# Nanobody swaps against Cas2

The target is the CRISPR-associated endoribonuclease Cas2 from Erysipelotrichales: MKKYTKGLKYGGNMYLIVIYDIKQEENYTKRQRYVFKTCKKYLTHIQNSVFEGELDRAQYLSLSSELKKYLIEDIDSCIIFSARNNVWMKKDFITRKLEGNDQFI

The starting nanobody, numbered sequentially along its chain: EVQLVESGGGLVQAGDSLRLSCTASGRISRNSAMAWFRQAPGKEREFVSVILRRLGITDYADSVRGRFSISADSAKNTVYLQMNSLKPEDTAVYYCAVAGGISFGLLYDEEVYDHWGQGTQVTVSS

Modelled complex:
């Protein structure tokens, strides 16, 4: 918990991208559904397990806390990425990357 | 355990180009971010560039934007930093870093990275 939120600047809104991968392990269906619904609550679904949106500090902390309830360390992956210059990152660009089947990653 | 090995550093003249490489051994989530940081003598370590490999999304510190380019080769588990138009101010030890599979935070902040290389020296003379 603390490592994941350390260094986050508080104040103003942040443009975020969330990408996750829930492994088919114990309680997979419940964990996948919960993580998807949690992301949908705060963010806009782009495609697959990728979400984007603009959140304030309180919303970011709530999202992070809720996600951790169902993520299993060393099994699942979940990255919250904040672009320093979020004005250049557009939803259409991210969508075209995903529709272009971004196999390079 | 993940280990990171940087290479490609050296002594160059202002205006030259240099390409750094960082190869990761061990298991890394394809969703993990890989980043370059640098530390000049007497200064705090600072963010240089990051790539979110799965989406190919990149970002840069303002001081290097337009001059540096980060890229990745997932088949080789390697990230590169192409450094063009080098300046004496770019003189530093450059570190490669990898965020863990579950990483919440600003990817510009060194505290979100779990694994670090030993660094490679880049020296730019006038």
């Amino acid at each position: 918990m603390k490592k994941y939120t350390k260094g986050l600047k508080y104040g103003g809104n942040m443009y975020l991208i969330v990408i996750y991968d829930i492994k088919q392990e114990e309680n997979y269906t419940k964990r996948q559904r919960y993580v998807f619904k949690t992301c949908k609550k705060y963010l806009t679904h782009i495609q697959n397990s990728v979400f984007e949106g603009e959140l304030d500090r309180a919303q970011y902390l709530s999202l992070s806390s809720e996600l951790k309830k169902y993520l299993i360390e060393d099994i699942d992956s979940c990255i919250i990425f904040s672009a320093r210059n979020n004005v250049w990152m557009k939803k259409d660009f991210i969508t075209r990357k995903l529709e272009g089947n971004d196999q390079f990653i | 355990e993940v280990q990171l090995v940087e290479s490609g550093g050296g002594l160059v003249q202002a205006g030259d180009s240099l390409r750094l490489s960082c190869t990761a051994s061990g298991r890394i989530s394809r969703n993990s971010a890989m980043a370059w940081f640098r530390q000049a003598p007497g200064k705090e370590r600072e963010f240089v560039s990051v790539i979110l490999r799965r989406l190919g999304i990149t970002d840069y510190a303002d001081s290097v934007r337009g001059r540096f380019s980060i890229s990745a080769d997932s088949a080789k588990n390697t990230v590169y930093l192409q450094m063009n138009s080098l300046k004496p101010e770019d003189t530093a030890v450059y570190y490669c870093a990898v965020a863990g599979g579950i990483s919440f935070g600003l990817l510009y902040d060194e505290e979100v990275y779990d694994h670090w290389g030993q660094g490679t020296q880049v020296t730019v003379s006038s």

All structures and binding effects here are computer predictions, not laboratory measurements.

## The nanobody's CDR3 and CDR2 loops

Q: CDR3's L106 rests against target L8 and S82. What does L106->I do?

A: The modelled interaction is essentially unchanged. Isoleucine only grazes target S82, while the nanobody's D62 gains a salt bridge to target R84. The starting design remains the template for further swaps.

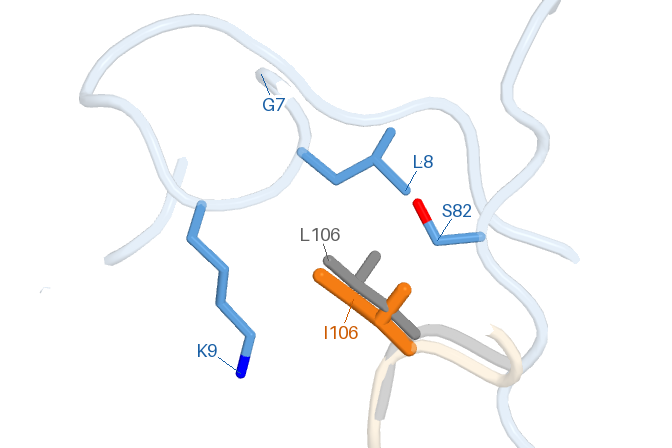
L106->I near target L8 and S82, with the old side chain gray, the new orange and target residues blue. These views use one predicted model apiece and draw its polar contacts as dashes; a bond that most other predictions lack is treated as absent in the text.

Q: In CDR2, I57 brushes target I17, F81, M89 and I94, and D59 hydrogen-bonds to target R84's backbone. CDR3's E111 skims target K3 and K6. What follows from I57->P, D59->K and E111->R?

A: The modelled interaction gets much weaker, with no reliable placement. Proline may distort CDR2, or the positive charges may repel nearby target lysines and arginines.

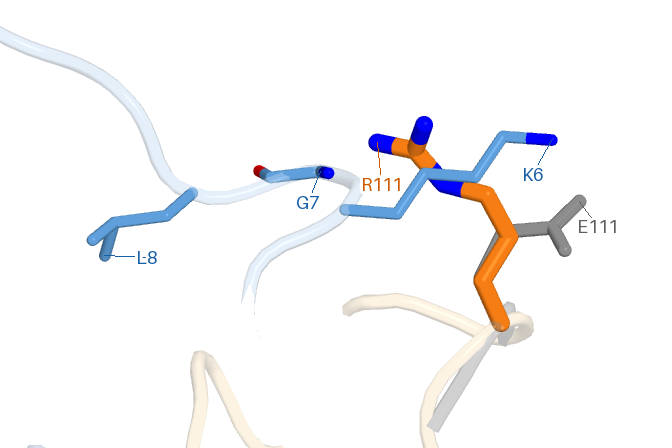
E111->R overlaid on the template's pose, near target K6, G7 and L8.

Q: CDR3's L107 leans on target F81. How does L107->D fare?

A: This mutant has a far weaker modelled interaction and no dependable pose. Burying a charge against an aromatic ring is probably costly.

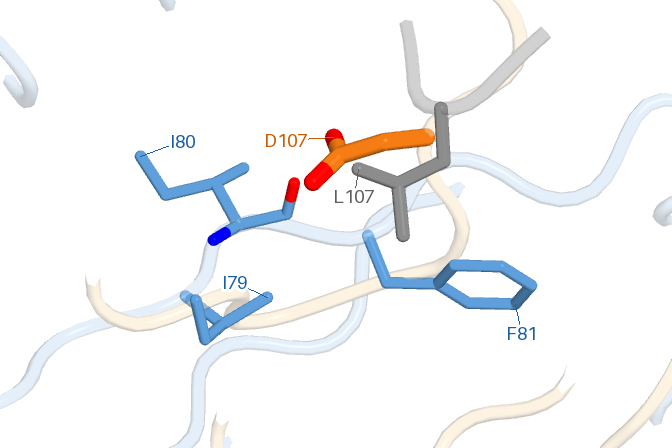
L107->D overlaid on the template's pose, beside target I79, I80 and F81.

Q: CDR2's R53 has no lasting target contact. What about R53->G?

A: The modelled interaction holds steady. Glycine makes no stable contact either, suggesting this side chain contributes little. The template stays.

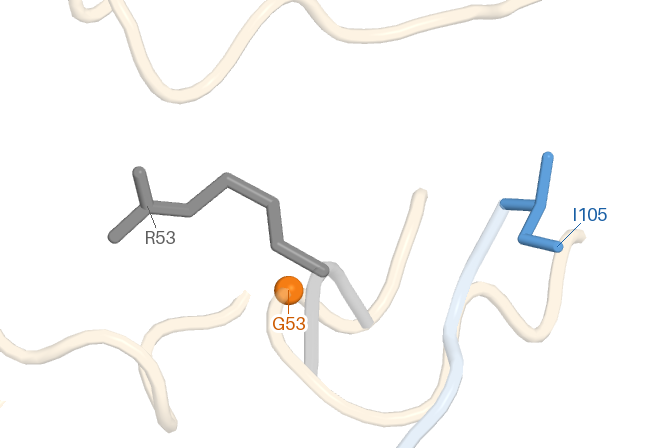
R53->G with target I105.

## CDR3 along the target's strand and helix

Q: G105's backbone hydrogen-bonds to target Y60, on a helix. What happens with G105->F?

A: The modelled interaction weakens sharply, and the nanobody's position becomes uncertain. The loop may need glycine's flexibility or lack room for a ring.

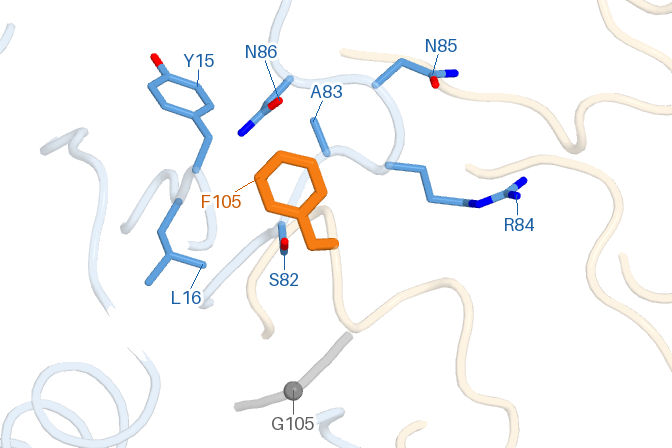
G105->F overlaid on the template's pose, near target Y15, L16 and S82 to N86.

Q: G101 pairs backbone to backbone with target C78, as S103 does with target C78 and I80. What do G101->L and S103->A bring?

A: A much weaker modelled interaction, without a trustworthy pose. Backbone bonds need no particular side chain, but leucine might crowd the strands or serine's hydroxyl might support the loop.

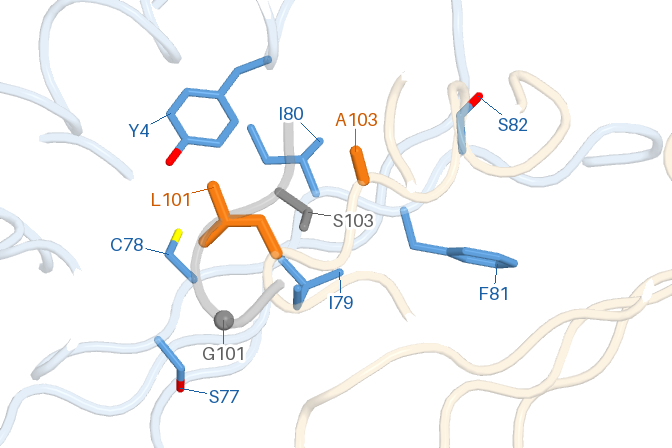
G101->L and S103->A overlaid on the template's pose, along target S77 to S82.

Q: G101 bonds to target C78, while Y108 lies against target R84 and hydrogen-bonds to its backbone. How does G101->L with Y108->W compare?

A: Again the modelled interaction is far weaker and the placement unclear. The repeat casts suspicion on leucine at 101, though it is never tested alone.

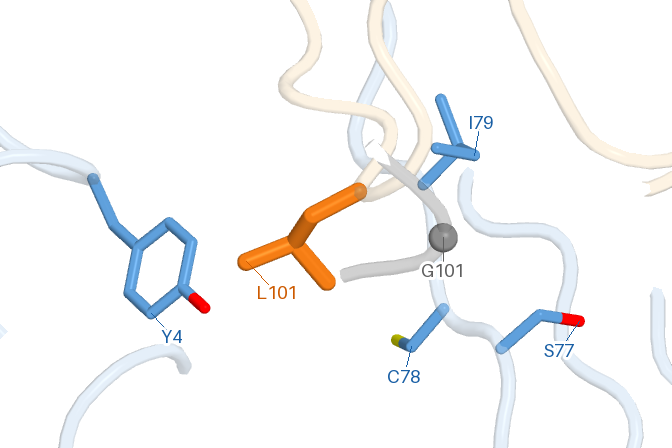
G101->L overlaid on the template's pose, near target S77, C78 and I79.

Q: F104 sits between the target's helix (S64, K68) and strand (C78, I80). Y108 touches target R84, and CDR2's R53 has no regular partner. What comes of R53->Y, F104->W and Y108->Q?

A: The modelled interaction gets weaker, and no convincing pose emerges. Tryptophan may overfill the pocket, but the other swaps could also contribute.

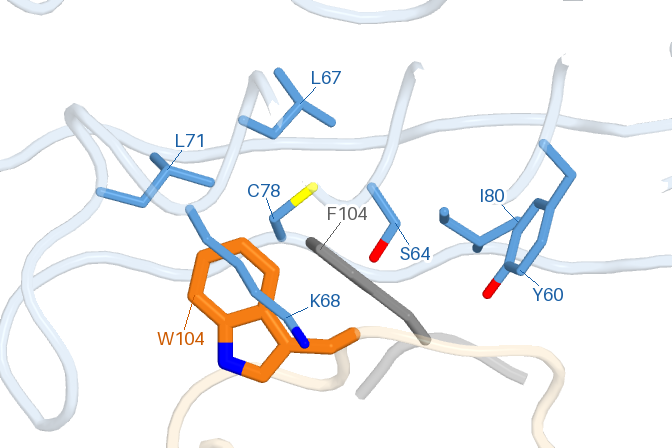
F104->W among target S64, L67, K68, C78 and I80.

Q: L106 contacts target L8 and S82, L107 target F81, and D109 target G7. What is the effect of L106->M, L107->N and D109->Q?

A: The pull between the proteins is modelled as far weaker, with the arrangement unresolved. Polar asparagine may suit target F81 as poorly as aspartate does.

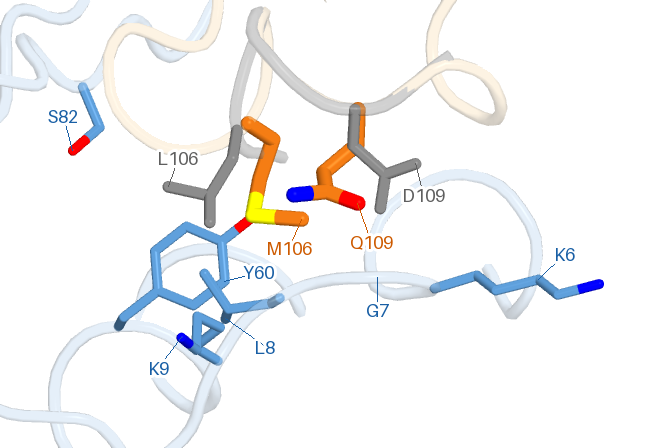
L106->M and D109->Q overlaid on the template's pose, near target K6 to K9, Y60 and S82.

Q: F104 occupies the helix-strand pocket, Y108 meets target R84, and D109 meets target G7. What about F104->L, Y108->S and D109->I?

A: This mutant's modelled interaction is much weaker. Without a credible pose, contacts cannot show which swap is responsible.

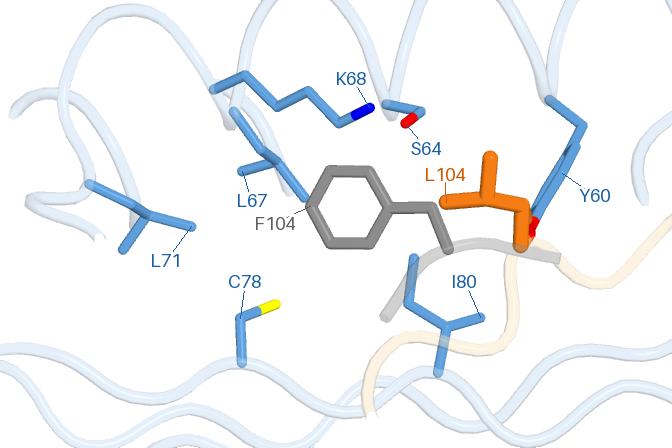
F104->L near target Y60, S64, K68 and I80.

Q: And F104->L alone, replacing the ring that touches target S64, K68, C78 and I80?

A: The modelled interaction gets much stronger. Leucine keeps those contacts, adds target L67, and takes over G105's backbone hydrogen bond to target Y60. The nanobody's D62 also forms a salt bridge with target R84. A smaller, branched side chain apparently fits better, so the previous loss likely involves Y108->S, D109->I or both. This mutant becomes the template.

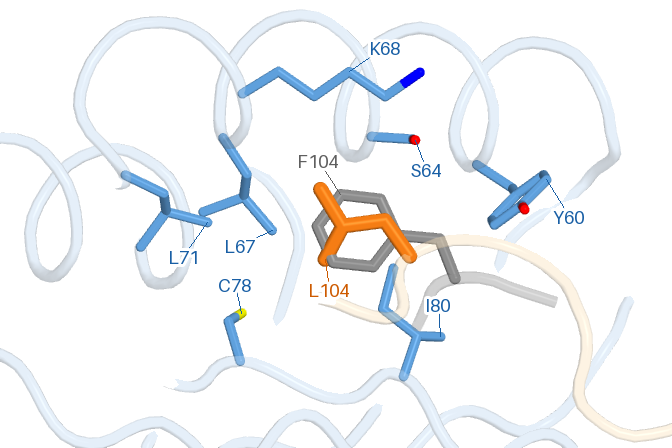
F104->L among target Y60, S64, L67, K68, C78 and I80.

## The loops around target F81

Q: In CDR1, N31 touches target I19 and hydrogen-bonds to target S77, while A33 grazes target I79. CDR3's Y108 now only skims target L8, M14 and S82. What do N31->M, A33->L and Y108->D do?

A: Together they strengthen the modelled interaction. M31 lies across target I19, Y20 and S77, and L33 reaches target I79 and F81. D108 forms a salt bridge with target K9 and hydrogen-bonds to target Y10, while D62 loses its bridge. Fuller hydrophobic coverage and the new charge pair could both help. All three swaps enter the template.

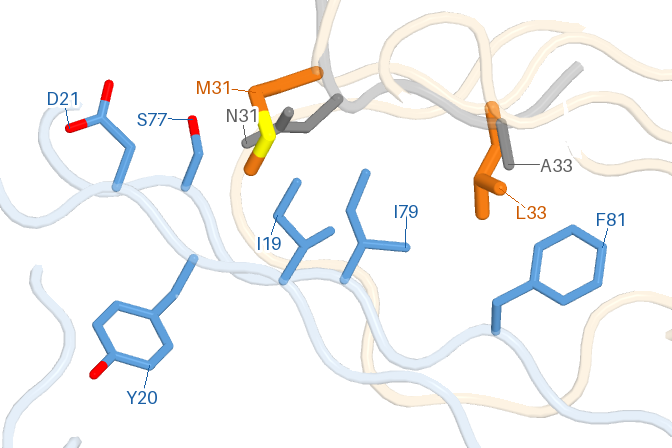
N31->M and A33->L against target I19, Y20, S77, I79 and F81.

Q: D59 and L107 now both touch target F81, and L106 touches target Y60. How do D59->N, L106->Y and L107->M turn out?

A: The modelled interaction becomes far weaker, leaving the pose in doubt. Tyrosine might crowd its neighbours, or methionine might fit less snugly, but neither is isolated.

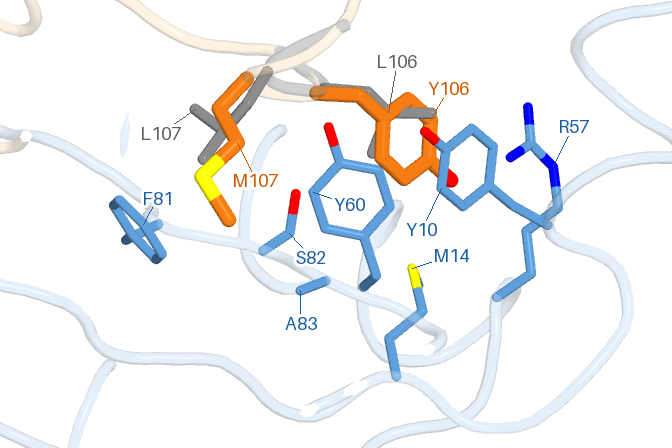
L106->Y and L107->M overlaid on the template's pose, near target Y60, F81 and S82.

Q: CDR2's T58 brushes target F81 and M89, and L104 fills the pocket by target L67 and I80. What follows from T58->V and L104->Y?

A: A large weakening of the modelled interaction, with no settled placement. That fits a pocket preferring leucine to aromatic rings, although valine may share the blame.

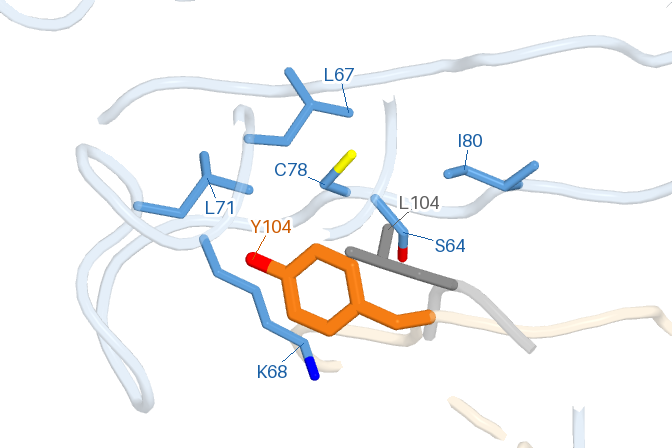
L104->Y among target S64, L67, K68, C78 and I80.

Q: CDR2's I57 rests on target F81. What does I57->P do alone?

A: The modelled interaction gets much weaker, and the pose is unreliable. Proline restricts the backbone and lacks an amide hydrogen, so it may misshape CDR2. It could also explain the earlier loss involving this swap.

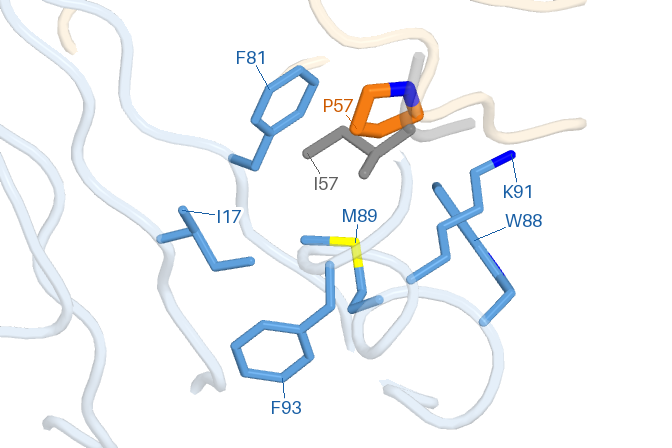
I57->P near target I17, F81, M89 and F93.

Q: CDR2's D59 and CDR3's L107 both contact target F81. What happens with D59->A and L107->I?

A: The modelled interaction grows stronger, and the nanobody shifts. A59 touches target F81 and M89. I107 contacts target F81, S82 and A83, pairing backbones with S82, while T58 pairs with target K90's backbone. Removing a charge from a hydrophobic patch may help, as may isoleucine's preference for strands. Both swaps are kept.

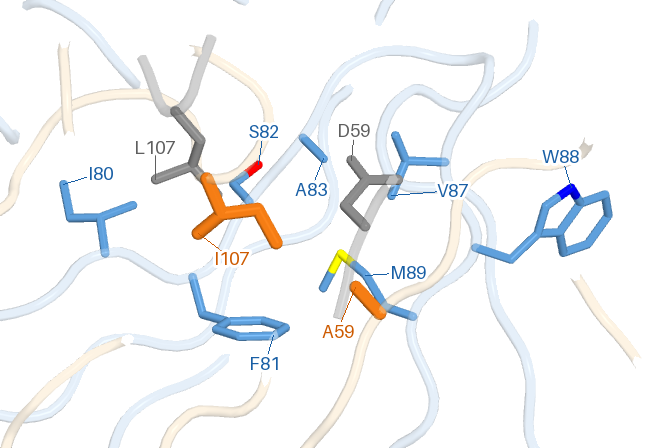
L107->I and D59->A beside target F81, S82, A83 and M89.

## The interface as a whole

That last mutant is the best overall, with a confidently predicted interface and a far stronger modelled interaction than the start: EVQLVESGGGLVQAGDSLRLSCTASGRISRMSLMAWFRQAPGKEREFVSVILRRLGITAYADSVRGRFSISADSAKNTVYLQMNSLKPEDTAVYYCAVAGGISLGLIDDEEVYDHWGQGTQVTVSS

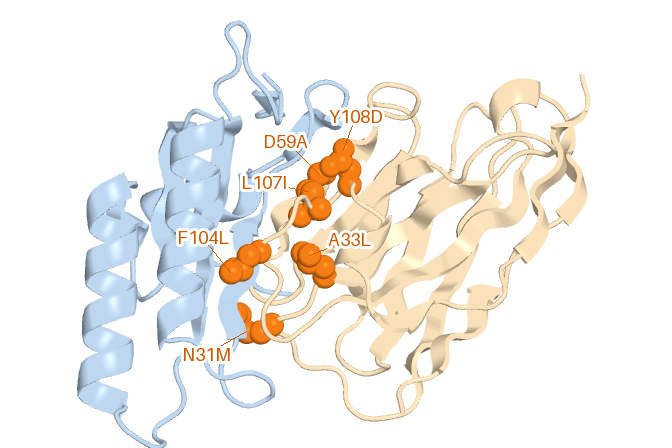
The final complex, with the target pale blue, the nanobody pale orange and changed side chains as orange spheres.

Q: What does this target want from a binder?

A: The predictions favor backbone pairing with the target's C78 to S82 strand, through nanobody G101, S103 and I107. The clearest side-chain preference is leucine at 104, in the pocket by target L67 and I80.

They also favor nonpolar cover for target I19, I79, F81 and M89, supplied by M31, L33, I57, A59 and I107. At the edge, D108 ends up in a salt bridge with target R84. The swaps at 31, 33, 59, 107 and 108 help in groups, so their individual worth is uncertain.

The predictions argue against proline at 57, aspartate at 107 and phenylalanine at 105. Evidence from combined swaps also cautions against leucine at 101 and tryptophan or tyrosine at 104.